Replacing residues in a minibinder against an archaeal DNA-binding protein

The target is a DNA-binding protein from Archaea.

Target sequence: MREIVQEWVDKGNSDFIAAKTLASKEGLENQTGFHCQQAIEKWLKAYLIKQGEEIRKIHDLTALVIDCEKYDSAFQELEPLVEGITDFAVEFRYPGGNATPEEVQDALNKTNKVRDFLIPKIE

Starting minibinder: SEEAFEGVKAYTREIVKKYGIIAAADDMLEVVGYYQDEDDEETFELAKNAHDEVLIETIAEEQ

This is the structural model for those sequences.
């Protein structure tokens, strides 16, 4: 159990490092946002696995946050942070779904806040 | 597998060489979306990570 939780944390951390690196290049806004969504999804799943839940095949960050609230109501504070970030995982696949630089910077800032809140609760 | 991982990297490098990093990054989203639709989480992660390595090294080389 501890090792599987750490594996999910490591995957999320790797996605966030990729997001920050991709953000340094103009034109990669959709890919940056995609990695932000991936990082948060994996960190939330790590928390839920630590609580004894099974891995679910869902990508809706709000749904995952609501699941975490069952164990710790402080997770309510994450709801406004993850709002809209889920769209990066879906909308990237369709023409015309381009994130703006402002949307991407906002996603990066929110992802960093989610990490700071969430990782101490997993460790 | 390691062979599949290196294969995706080689493919991605060819896209970068022929069409540039933006095209390769857009290709990554299409490829990983395909495997996500197939519920193939293992291949999804492998393809994503292989593409990421190439994109990151390309950015580092441009700096």
């Amino acid at each position: 159990m501890r090792e599987i939780v750490q594996e999910w944390v490591d995957k999320g951390n790797s996605d966030f490092i990729a997001a920050k690196t991709l953000a340094s290049k103009e034109g990669l806004e959709n890919q940056t946002g995609f990695h932000c969504q991936q990082a948060i999804e994996k960190w939330l799943k790590a928390y839920l696995i630590k609580q004894g839940e099974e891995i679910r095949k869902i990508h809706d960050l709000t749904a995952l946050v609501i699941d975490c609230e069952k164990y710790d109501s402080a997770f309510q504070e994450l709801e406004p942070l993850v709002e809209g970030i889920t769209d990066f995982a879906v909308e990237f696949r369709y023409p015309g779904g381009n994130a703006t630089p402002e949307e991407v910077q906002d996603a990066l800032n929110k992802t960093n806040k989610v990490r700071d809140f969430l990782i101490p609760k997993i460790e | 597998s390691e062979e599949a991982f290196e294969g995706v990297k080689a493919y991605t490098r060819e896209i970068v060489k022929k069409y540039g990093i933006i095209a390769a990054a857009d290709d990554m989203l299409e490829v990983v979306g395909y495997y996500q639709d197939e519920d193939d989480e293992e291949t999804f992660e492998l393809a994503k990570n292989a593409h990421d390595e190439v994109l990151i090294e390309t950015i580092a080389e441009e700096q």

All structures and changes in binding here are computed predictions, and none is confirmed by measurement.

The starting design is our first template. Binder F44, in helix 3, rests against target F34 and Q38. Could F44W give the binder a tighter hold? Result: No, a much looser predicted hold. Tryptophan keeps only Q38, and binder M28 loses target Q31. The larger ring probably fits poorly beside F34.

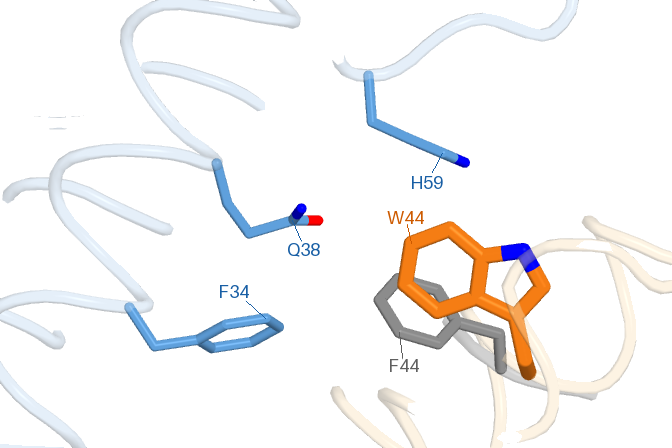
F44W near target F34, Q38 and H59, with the old side chain gray, the new one orange and target residues blue. Here and below, any dashes link polar atoms that lie close in one sampled model; only those that persist from model to model count as bonds in the text.

Binder E41, in helix 3, only grazes target H59. Is binding lost with E41S? Result: Yes, predicted binding declines. Serine makes no lasting contact, and binder K48 leaves target F34. So faint an original contact hardly explains the decline.

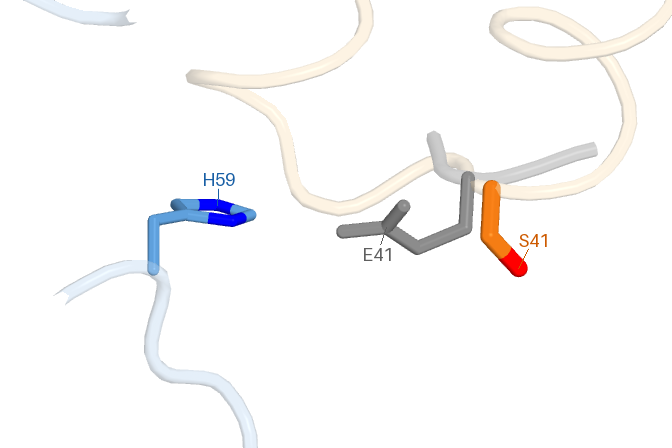
E41S beside target H59.

Binder K48, in helix 3, forms a salt bridge with target D15 and lies against F34, near the like charge of K42. What is your verdict on K48Q with E41K: tighter, looser or the same? Result: Much looser, by prediction. Q48 hydrogen-bonds to target D15 and touches H35, while K41 meets target W8. Binder E45 switches its salt bridge from target K42 to K11. Disturbed charge pairing may be responsible, though neither replacement is tested alone.

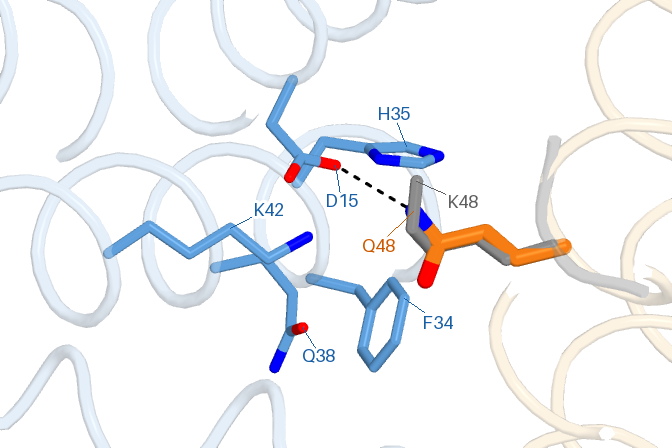
K48Q among target D15, F34, H35 and K42.

Binder Q36, in helix 2, hydrogen-bonds to target H59, and binder E45, in helix 3, pairs with target K42 near D15. Will the target be bound less tightly after Q36R and E45S? Result: Yes, less tightly in the model. R36 touches H59 without the hydrogen bond, and S45 makes no steady contact. Losing either polar link could matter.

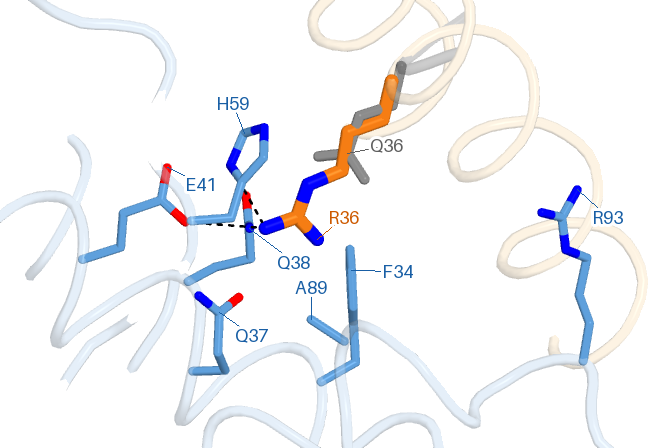
Q36R near target Q38, E41, H59 and R93.

Binder L29, in helix 2, lies against target Q31 and F34, and binder F44 also covers F34. What is the effect of L29I with F44Q? Result: Negative, and strongly so in the prediction. The binder cannot be placed reliably, so its new contacts are unknown. Altering two hydrophobic partners of F34 together may undermine the interface.

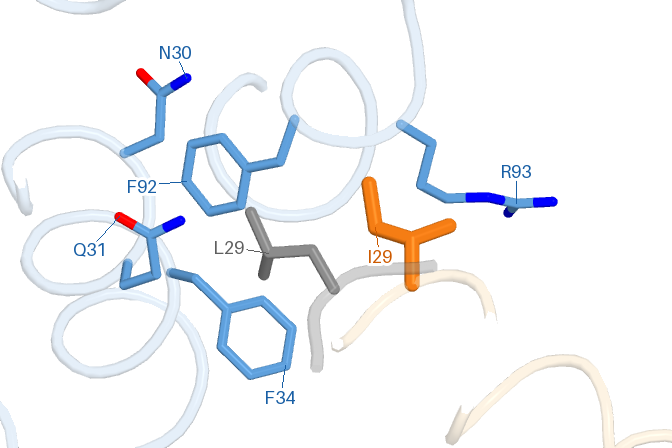
L29I near target Q31 and F34, with the variant laid onto the earlier design's pose.

Binder H51, in helix 3, has no lasting contact with the target. Could H51F tighten the hold? Result: Yes, a tighter predicted hold. Phenylalanine makes no steady contact either, although binder D39 now touches target K57. The benefit may be indirect, perhaps through better packing within the binder. H51F joins the template.

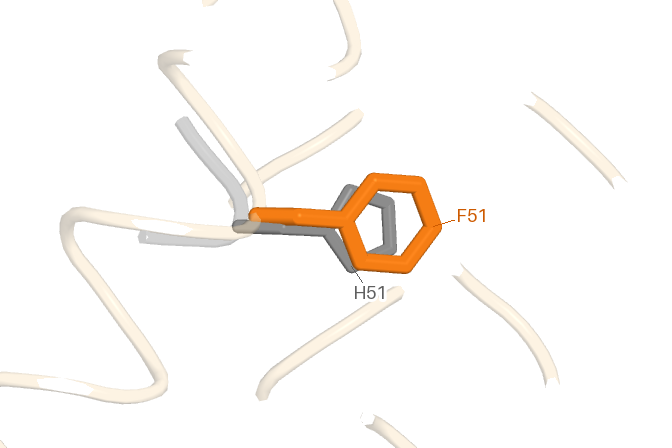
H51F, with no target residue close enough to draw.

In this template, binder L29 touches target N30, Q31, F34 and R93, while binder I56, in helix 3, meets target A18 and T21. Is binding lost with L29I and I56F? Result: Yes, computed binding declines. I29 keeps only Q31 and F34. F56 adds target L22, but binder I59 loses T21. Either isoleucine's different branching or the bulkier ring could spoil the fit.

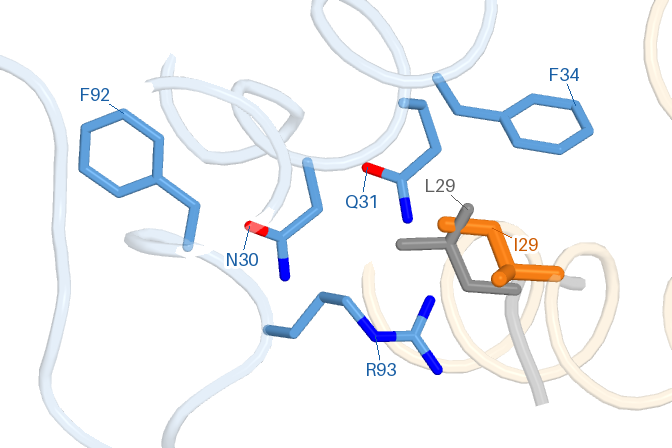
L29I near target N30, Q31, F34 and R93.

Binder Q36 now simply leans on target H59, and binder E38, also in helix 2, has no steady partner. Are Q36R and E38Q together tighter, looser or the same? Result: Tighter, by prediction. R36 hydrogen-bonds to H59 and forms a salt bridge with target E41, while the binder's own E41 meets target K57. Q38 stays unengaged. The new polar links may help, but credit belongs to the pair, and both enter the template.

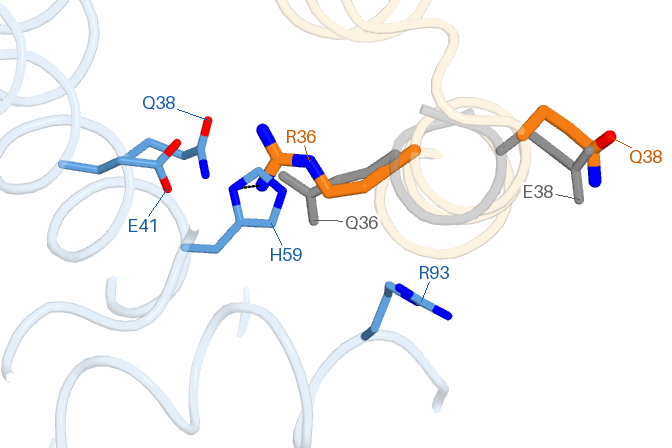
Q36R and E38Q near target Q38, E41, H59 and R93.

Binder A25, in helix 2, nestles against target Q31 with a backbone hydrogen bond, one turn from L29 and its four partners. Will the target be bound less tightly after A25Q and L29F? Result: Yes, far less tightly in the model. Q25 reaches target G27, L28 and Q31, and F29 keeps leucine's partners, but binder D26 loses its hydrogen bond to Q31. Two larger side chains may crowd this patch, despite the added contacts.

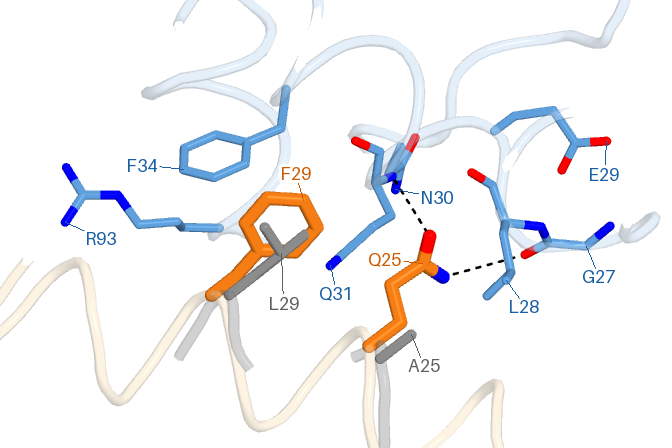
A25Q and L29F near target G27, L28, Q31 and F34.

Binder D37, in helix 2, forms a salt bridge with target R93, which binder L29 also touches. What is the effect of L29S with D37E? Result: Negative, as modelled. E37 keeps the bridge, while S29 hydrogen-bonds to target Q31 and touches F92 but leaves F34. Lost hydrophobic cover is a plausible cause, though it is not isolated.

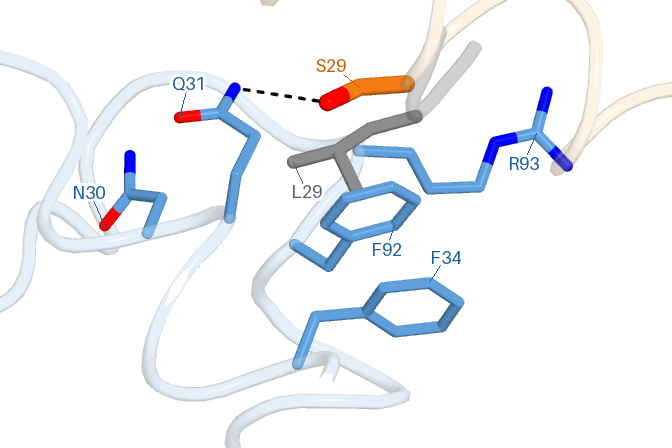
L29S near target Q31, F34, F92 and R93.

Return to binder A25, held against target Q31. Could A25G give a tighter hold? Result: No, the predicted hold stays similar. Glycine keeps the backbone hydrogen bond but loses the packing, and binder I21 and I22 meet target L28. The methyl group seems dispensable. The template keeps alanine.

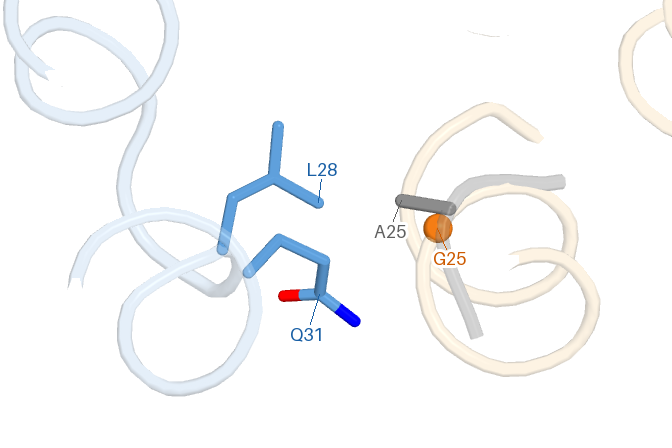
A25G beside target L28 and Q31.

Binder E62, near the end of helix 3, pairs with target K25, while binder L29 covers Q31 and F34. Is binding lost with L29A and E62L? Result: Yes, predicted binding declines. A29 touches only target F92, and L62 finds no steady partner. Reduced packing and the missing salt bridge could both contribute.

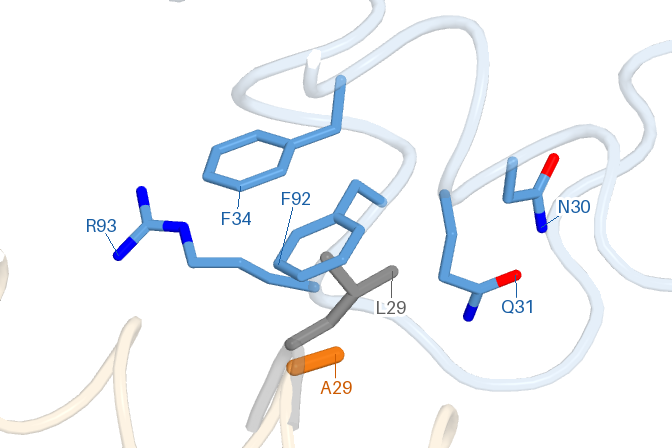
L29A near target Q31, F34 and F92.

Consider binder L29 alone, against target N30, Q31, F34 and R93. What is your verdict on L29E? Result: Much looser predicted binding. Glutamate hydrogen-bonds to Q31 but gives up the other three partners. A charge is probably a poor substitute for leucine beside an aromatic ring.

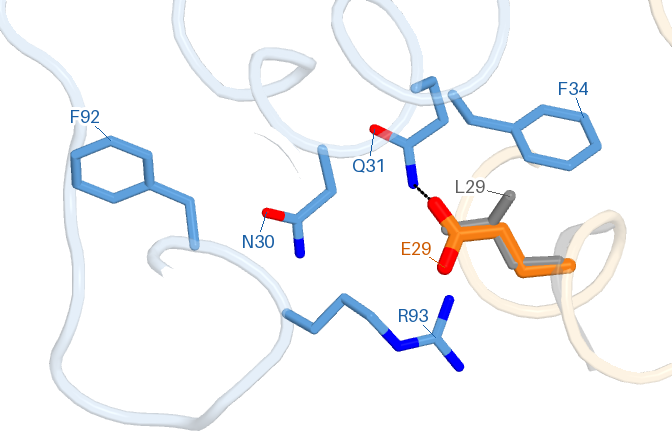
L29E near target N30, Q31, F34 and R93.

Binder E45 is attracted to target K42 but sits near the like charge of D15. Will the target be bound less tightly after E45I? Result: Yes, far less tightly in the model. Isoleucine makes no steady contact, and binder M28 loses target Q31 and H35. The salt bridge seems to outweigh the repulsion, consistent with the earlier step containing E45S.

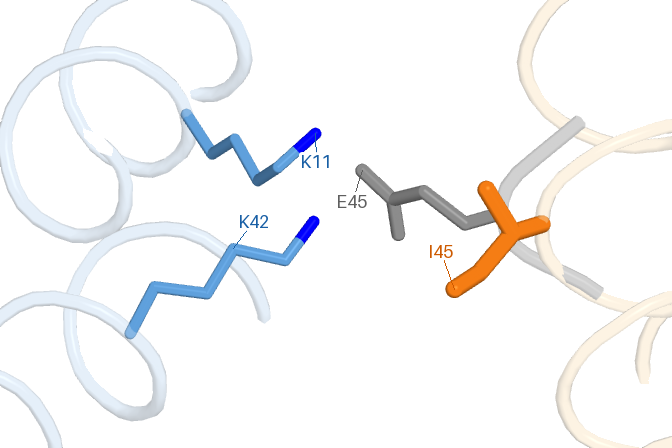
E45I near target K11 and K42.

Binder G33, in helix 2, just brushes target R93, and binder T58, in helix 3, has no lasting partner. What is the effect of G33S with T58I? Result: Neutral, by prediction. S33 only skims target F92 and R93, and I58 stays unengaged. Both positions appear peripheral, and the template is unchanged.

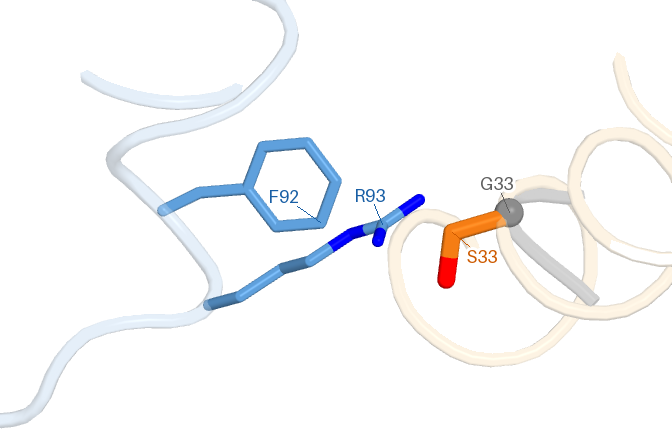
G33S beside target F92 and R93.

Binder I21, in helix 2, grazes target K25, and binder E41 rests on target K57. Could I21M with E41D tighten the hold? Result: No, a looser predicted hold. M21 settles against K25, but D41 scarcely reaches K57. Position 41 may need glutamate's length, as E41S also suggests, though methionine could share the blame.

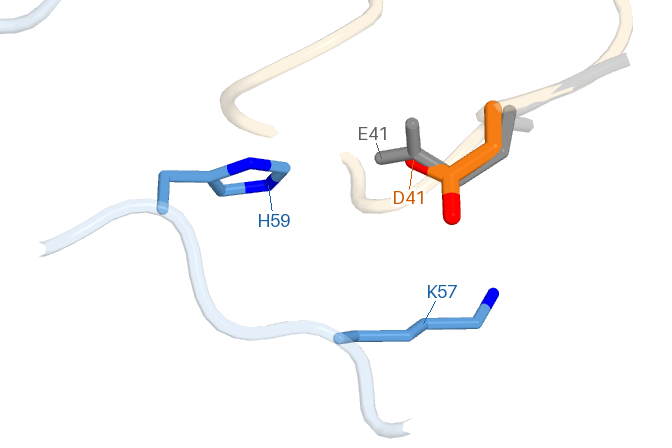
E41D near target K57 and H59.

Binder R36 pairs with target E41 and hydrogen-bonds to H59. Is binding lost with R36N? Result: No, predicted binding is about preserved. Asparagine keeps only the hydrogen bond, suggesting that the salt bridge is not essential. The template retains arginine.

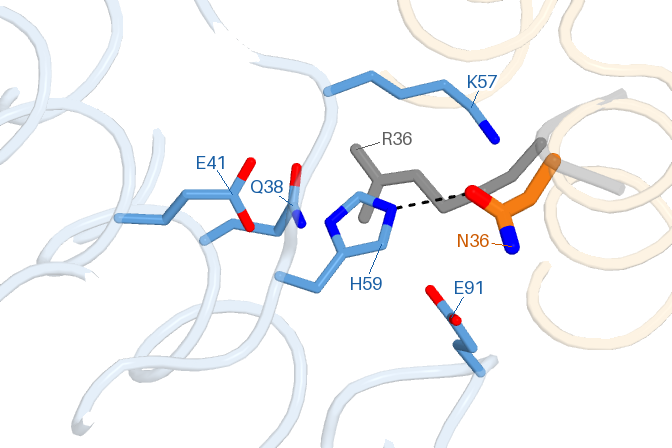
R36N near target E41 and H59.

Binder T12, in helix 1, and D27, in helix 2, make no steady target contacts. Are T12A and D27A together tighter, looser or the same? Result: Tighter, as computed. Neither alanine engages the target, but binder M28 gains target F34, while R36 loses its salt bridge. Alanine favors helices and may steady the binder, although the contacts leave the cause open. Both replacements are kept.

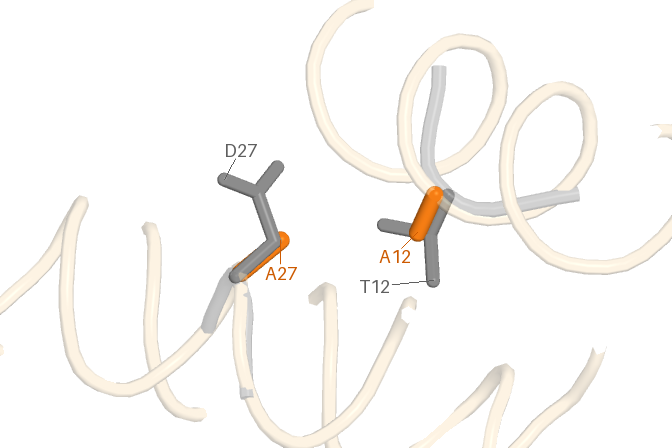
T12A and D27A, with no target residue close enough to draw.

The best design therefore carries T12A, D27A, Q36R, E38Q and H51F. It is predicted to bind far better than the start, with a confidently modelled interface.

Final sequence: SEEAFEGVKAYAREIVKKYGIIAAADAMLEVVGYYRDQDDEETFELAKNAFDEVLIETIAEEQ

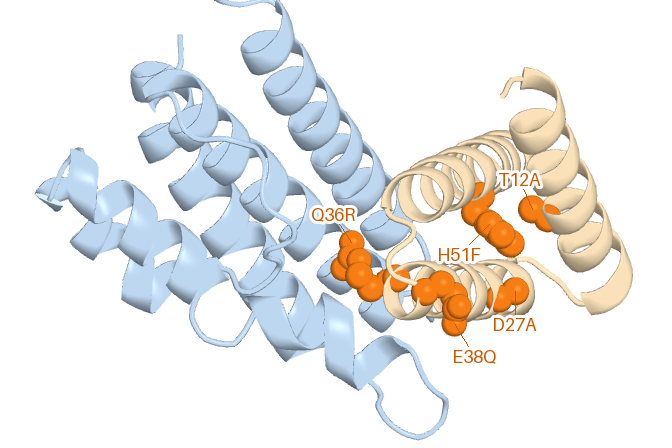
The final complex, with the target pale blue, the binder pale orange and the replaced side chains as orange spheres.

What does this target want from a binder? The predictions favor hydrophobic cover around target F34 and Q31, supplied by binder M28, L29, V32 and F44, with leucine preferred at 29 and phenylalanine at 44. Binder L55, I56 and I59 cover target A18, T21 and L22, though their individual roles are not isolated.

Around this packing, the predictions favor glutamate at binder 45 for target K42, glutamate at 41 beside K57, a hydrogen-bonding side chain at 36 for H59, and a small residue at 25 beside Q31. Binder K48 and E62 keep salt bridges to target D15 and K25, and are replaced only in paired steps. Away from the interface, F51 and the alanines at 12 and 27 are favored. The changes to avoid, as modelled, are a negative charge at 29, tryptophan at 44, enlarging 25 and 29 together, and removing the acid at 41 or 45.